The binder, a nanobody, covered a mostly helical patch and adjoining loop residues on the HTH-type transcriptional regulator SinR from Eubacteriales, a surface of mixed charged, polar and nonpolar side chains. All structures and binding outcomes described here were computed, and none was measured.

Target sequence: MTDISAAIGKRIRTFRNAQGISLEELSFKADLNAAHLGQIERGLRNPTIETLNRIATALDISFYELIGSVEEVPQKQPETNEIKRKIDAQLSSMTLDEQKDILRIIRIFRRRFDEENKKTD

Starting nanobody: EVQLVESGGGLVQPGGSLTLSCAASGSDFSIYPYAWYRQAPGKKRELVAGIFTNGGTQYMDSVKGRFTISRDNAKNSVYLQMNSLRAEDTAVYYCAAYLLVGNILLDYWGQGTLVTVSS

Co-folded model of the target and the binder:
Amino acid sequence: MTDISAAIGKRIRTFRNAQGISLEELSFKADLNAAHLGQIERGLRNPTIETLNRIATALDISFYELIGSVEEVPQKQPETNEIKRKIDAQLSSMTLDEQKDILRIIRIFRRRFDEENKKTD
Amino acid sequence: EVQLVESGGGLVQPGGSLTLSCAASGSDFSIYPYAWYRQAPGKKRELVAGIFTNGGTQYMDSVKGRFTISRDNAKNSVYLQMNSLRAEDTAVYYCAAYLLVGNILLDYWGQGTLVTVSS
Repeated sequence: MTDISAAIGKRIRTFRNAQGISLEELSFKADLNAAHLGQIERGLRNPTIETLNRIATALDISFYELIGSVEEVPQKQPETNEIKRKIDAQLSSMTLDEQKDILRIIRIFRRRFDEENKKTD
Repeated sequence: EVQLVESGGGLVQPGGSLTLSCAASGSDFSIYPYAWYRQAPGKKRELVAGIFTNGGTQYMDSVKGRFTISRDNAKNSVYLQMNSLRAEDTAVYYCAAYLLVGNILLDYWGQGTLVTVSS
């Protein structure tokens, strides 16, 4: 067990508890058996990068949020972060085709905004 | 995407048995882990049993030894065998599937099937 493994395991448990989901539910979403995930949370097992990405995806957080330093104080930008979370929640319930359509809309909106900014004297 | 249709719910006496079925269509059955969830009136939806893509299973403590989840790849179906049923097992049971696409977890749900355990 390493200090890094213990820190990551603690972060997984913290994110899981904040979402109110059980070890069993997270293990199922990540397609990992509960004993394996439990060992990871307790810092008794070094997870692979693929395993960490599956856990982060199942928790609906980025890989970098999962592996962030435990020494960091969470940066609070509440309005921007809340909007991002609402958008992510909508995307997580969509099909892949629907997500692709949303991405196209975002790109169209960004292009129009950039064109408006170019119209200066 | 996958479409899920549950069947097999009904009224059963305490101590009885019931088999729930979940027919999956629209996508490759074998790439999904599947689960049964249940929701009793006024309660939060809870995981009952799950079956991983590798065939491993897990169960909530209150149903261990009484319920068995299985999958049949030839029939594109997931089953929940429920034995020694109790009044507290009364709930709407939902079949669920998950799919990881890049960094996004997609979830799919059936409409639910009602199980009532009453004398």

Residues are numbered sequentially along each chain, not by an antibody scheme. In the starting model, the nanobody's framework met target E24 and E25, CDR2 lay along target S27, F28 and the D31–N33 loop, CDR1 touched target D31, and CDR3 reached target K29, R54 and T57. Each mutant was built on, and compared with, the best design so far, termed the template.

Y98R was predicted to weaken binding. This CDR3 tyrosine had rested against target K29, and the mutant could not be placed reliably on the target. Exchanging an aromatic ring for a positive charge beside a lysine was plausibly unfavorable. The template was kept.

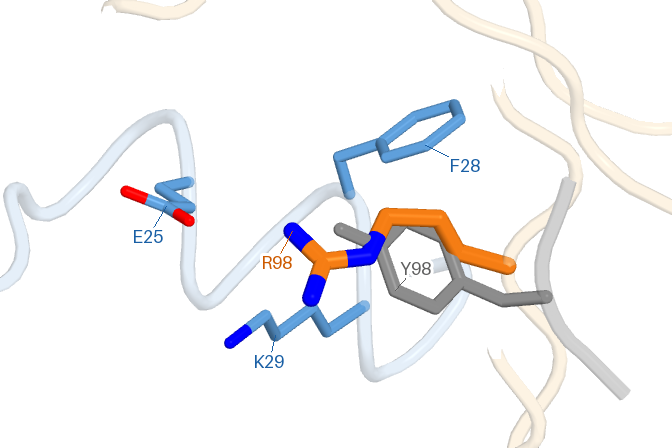
Y98R laid onto the template's pose near target E25, F28 and K29, with the old side chain in gray, the new one in orange and target residues in blue. The close-ups each come from a single predicted structure, whose polar contacts are dashed; some don't hold up in repeat predictions, and the text doesn't count them.

Given G50F, the nanobody was expected to bind worse. The CDR2 glycine had only grazed target F28, and modelling gave no dependable complex for the mutant. There may have been too little room for a side chain, and glycine was retained.

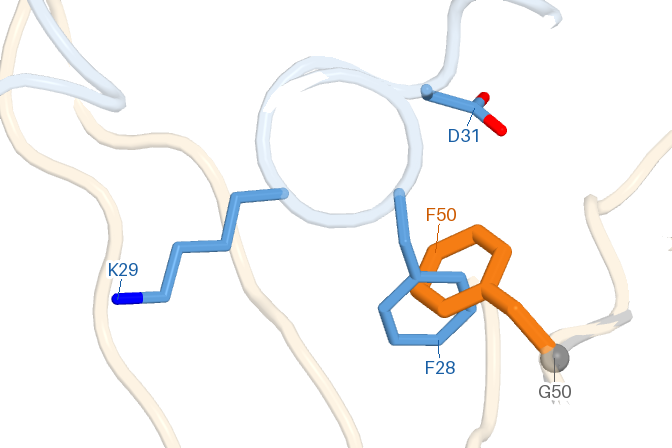
G50F laid onto the template's pose near target F28, K29 and D31.

Checked in silico, Q58I looked like an upgrade. The CDR2 glutamine's hydrogen bond to target S27 gave way to isoleucine packing against target E24 and F28, suggesting that a nonpolar side chain suited the aromatic ring and the glutamate's carbon stem. The gain came although binder P33 lost contact with target D31, binder F52 left target S27 and L32, and binder D61 approached the like-charged target E24. This mutant became the template.

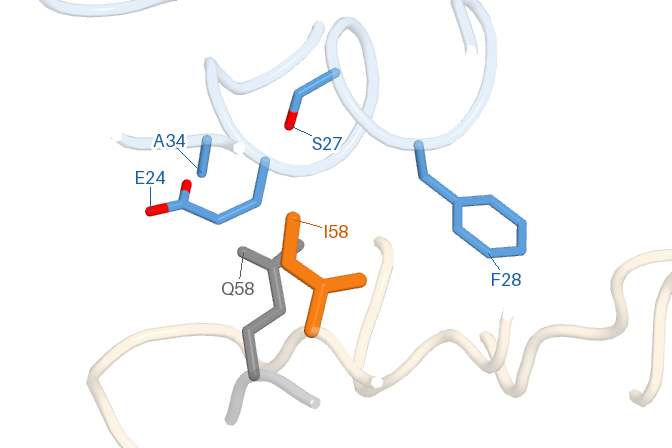
Q58I with target E24, S27, F28 and A34.

The I51F mutant showed improved predicted binding. Isoleucine and phenylalanine at this CDR2 position both made only marginal contact with target F28, so the contacts did not explain the gain. The substitution was carried forward.

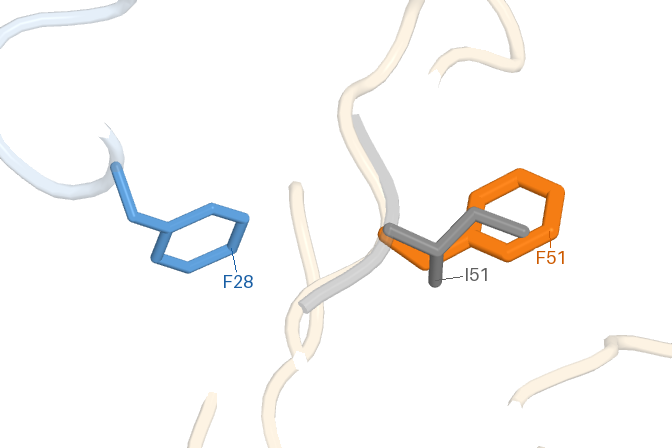
I51F with target F28.

P33R greatly improved computed binding. In the template, this CDR1 proline lay against target F28. Arginine instead hydrogen-bonded to the backbone of target F28 and K29 and packed against target D31. Its long, positive side chain probably suited the carbonyls at the end of the helix and the acidic residue beyond. Binder L47 also gained contact with target F28, binder F52 exchanged target F28 for L32, and binder T53 gained a backbone hydrogen bond to target D31. P33R joined Q58I+I51F in the template.

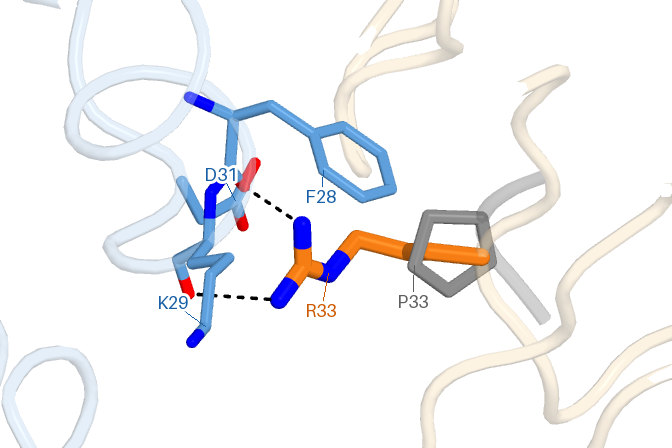
P33R with target F28, K29 and D31.

With F51E, the nanobody was expected to bind about as well as before. Glutamate, like phenylalanine, scarcely reached target F28, consistent with a side chain contributing little directly. Binder K44 gained a hydrogen bond to the backbone of target G20 and binder F52 met target S27, while binder I58 lost target F28. The template kept F51.

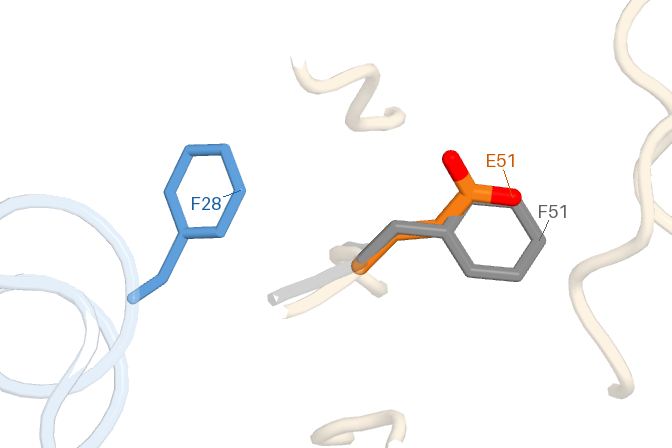
F51E near target F28, with the template laid onto the mutant's pose.

In silico, F52E looked like a large downgrade. The CDR2 phenylalanine had packed against target D31 and L32, whereas glutamate only skimmed these residues and target N33. Lost ring packing and a negative charge near the aspartate were both likely costs. The substitution was dropped.

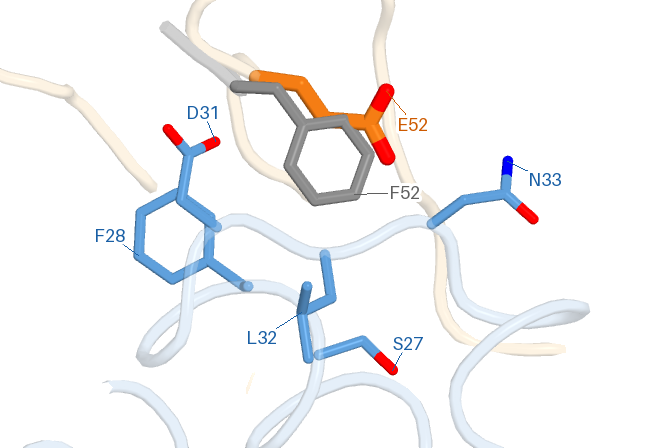
F52E with target S27, F28, D31, L32 and N33.

The I58Q reversion showed reduced predicted binding. Glutamine still packed against target E24 and F28 and added hydrogen bonds to target S27 and the E24 backbone. However, binder Y37 lost its hydrogen bond to target E25, and binder L47 lost contact with target E24. The new bonds apparently did not repay those losses or the cost of burying a polar group, and isoleucine stayed.

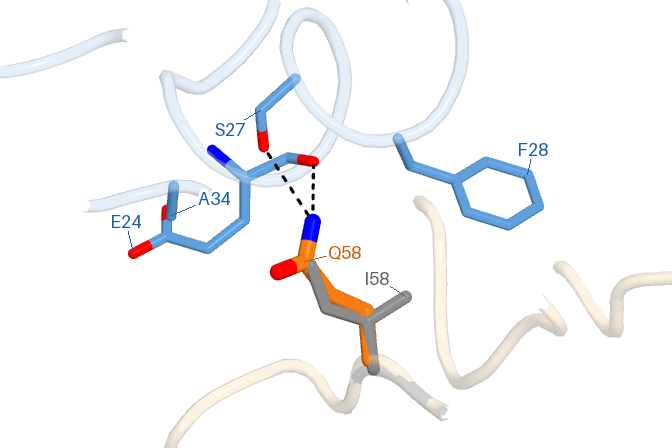
I58Q near target E24, S27, F28 and A34, with the template laid onto the mutant's pose.

A35R was predicted to weaken binding severely. The small CDR1 alanine had sat against target F28, and no trustworthy binding arrangement emerged with arginine, which was probably too large for the space. Alanine was retained.

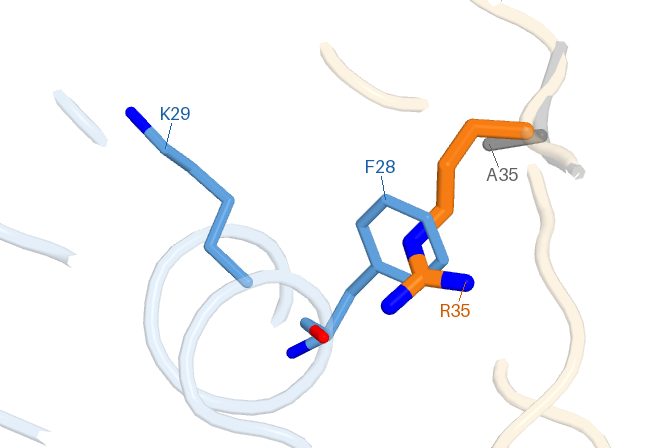
A35R laid onto the template's pose near target F28 and K29.

Given G50F, the current template was expected to bind far worse. Whereas glycine had lain at the edge of target F28, the nanobody now adopted a different pose, with the new phenylalanine against target I67. This suggested that the original interface could not accommodate the ring, and the mutant was set aside.

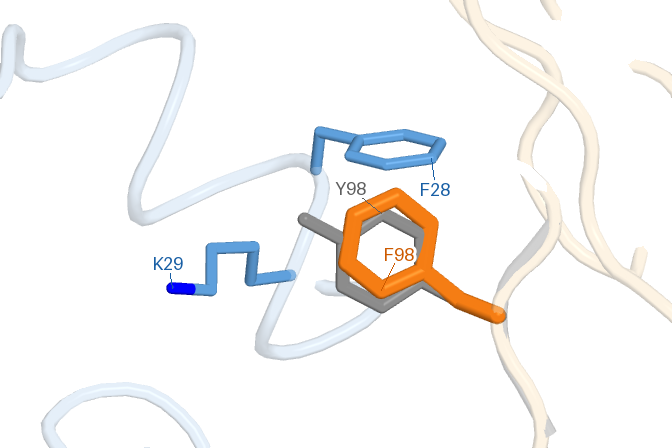
G50F near target Y64 and I67, with the template laid onto the mutant's pose.

Checked computationally, Y98F looked about neutral. Tyrosine had contacted target F28 and K29 in this template, and phenylalanine kept only the F28 contact. The hydroxyl therefore seemed dispensable when the ring remained. The template was unchanged.

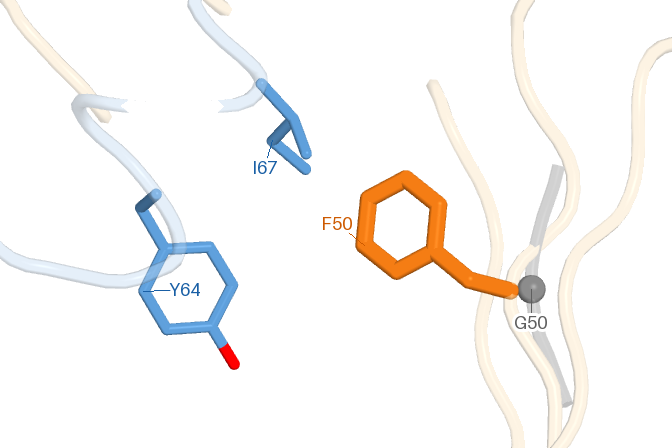
Y98F near target F28 and K29, with the template laid onto the mutant's pose.

The F52Y mutant showed essentially unchanged predicted binding. Tyrosine preserved the packing against target D31 and L32 and added hydrogen bonds to target S27 and the L32 backbone. These may merely have replaced bonds to water, leaving the ring as the main contributor. Phenylalanine stayed.

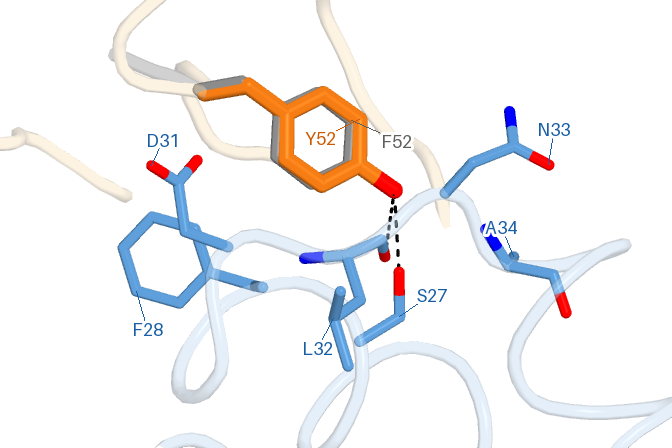
F52Y near target S27, D31, L32 and N33, with the template laid onto the mutant's pose.

L100Y weakened modelled binding. The CDR3 leucine had only brushed target T57 in the template, while tyrosine packed against it. The fuller contact did not account for the loss, and leucine was kept.

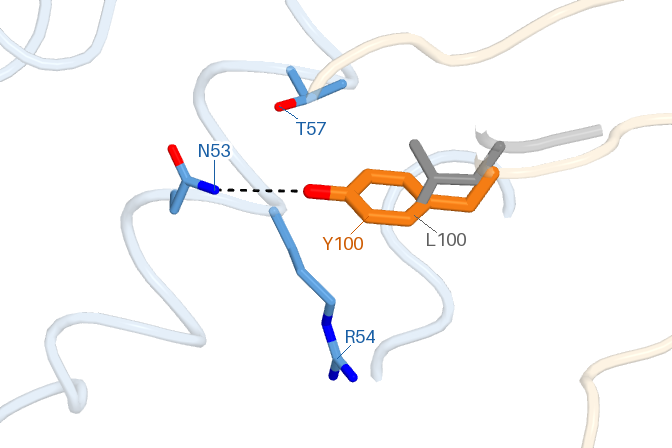
L100Y with target N53, R54 and T57.

With T53Y, the nanobody was expected to bind worse. Both residues at this CDR2 position made a backbone hydrogen bond to target D31, but tyrosine replaced threonine's side-chain hydrogen bond with packing alone. The short side chain probably placed its hydroxyl better for the aspartate. Threonine was retained.

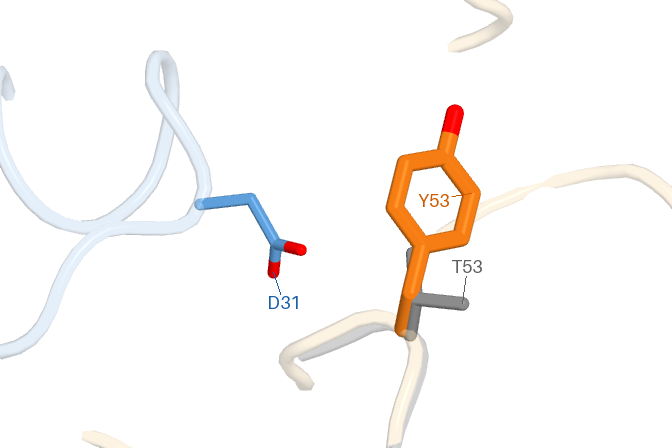
T53Y near target D31, with the template laid onto the mutant's pose.

In silico, G50N looked like a major downgrade. Asparagine pressed against target F28, which glycine had hardly reached. Binder F52 shifted from target L32 to S27 and F28, binder L47 lost target E24, and binder I58 lost target F28. Even a modest side chain here thus appeared to disturb the surrounding packing, and glycine stayed.

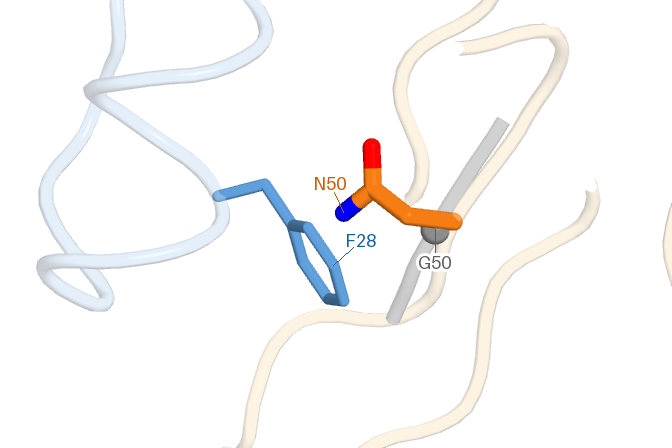
G50N with target F28.

The R33Y mutant showed sharply reduced predicted binding. Tyrosine packed against target F28 and K29 and kept the hydrogen bond to the K29 backbone, but lacked arginine's bond to the F28 backbone and its contact with target D31. Binder K44 also lost a hydrogen bond to the backbone of target Q19. New packing of binder F52 on target F28 and binder T53 on target D31 did not compensate, suggesting that arginine's charge and hydrogen bonding mattered more than bulk. Arginine was kept.

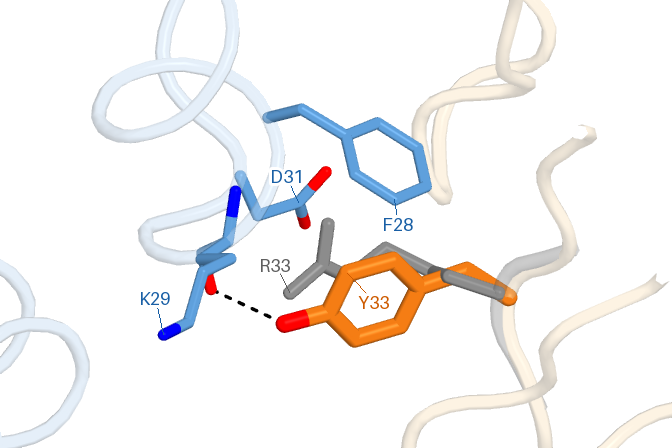
R33Y near target F28, K29 and D31, with the template laid onto the mutant's pose.

The best design overall was P33R+I51F+Q58I, which had a confidently modelled interface and was predicted to bind far better than the starting nanobody.

Final sequence: EVQLVESGGGLVQPGGSLTLSCAASGSDFSIYRYAWYRQAPGKKRELVAGFFTNGGTIYMDSVKGRFTISRDNAKNSVYLQMNSLRAEDTAVYYCAAYLLVGNILLDYWGQGTLVTVSS

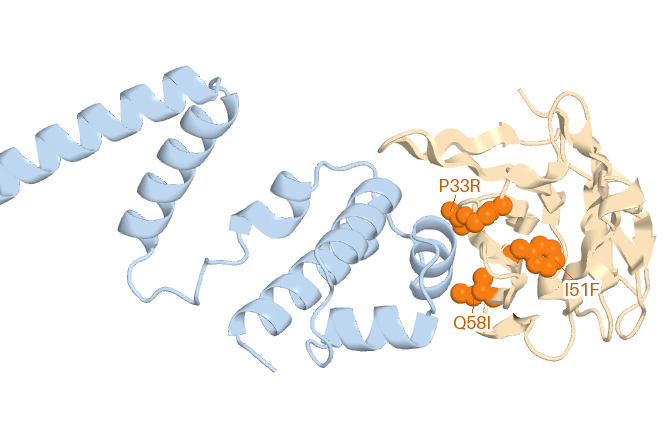
The whole final complex, with the target in pale blue, the binder in pale orange and the side chains of P33R+I51F+Q58I as orange spheres.

Overall, the predictions favored a binder that enclosed target F28 with nonpolar side chains and offered hydrogen bonds to the neighboring backbone and to target D31. On the binder, this meant arginine at 33, which gave the largest gain, isoleucine rather than glutamine at 58, threonine at 53, and either phenylalanine or tyrosine at 52 and 98. At binder position 51, phenylalanine ranked above isoleucine and about level with glutamate, for no evident reason. Binder Y37 and L47 around target E25, binder K44 at target Q19, binder N103 at target N53 and binder L105 at target K29 also formed part of the modelled interface but were never varied.

The predictions disfavored enlarging binder G50 or placing arginine at A35, both close to target F28. They also disfavored charged replacements for the binder's rings near like charges, namely glutamate at 52 beside target D31 and arginine at 98 beside target K29. Extra contacts alone were a poor guide, since neither added hydrogen bonds at binder positions 52 and 58 nor closer packing at 100 improved predicted binding.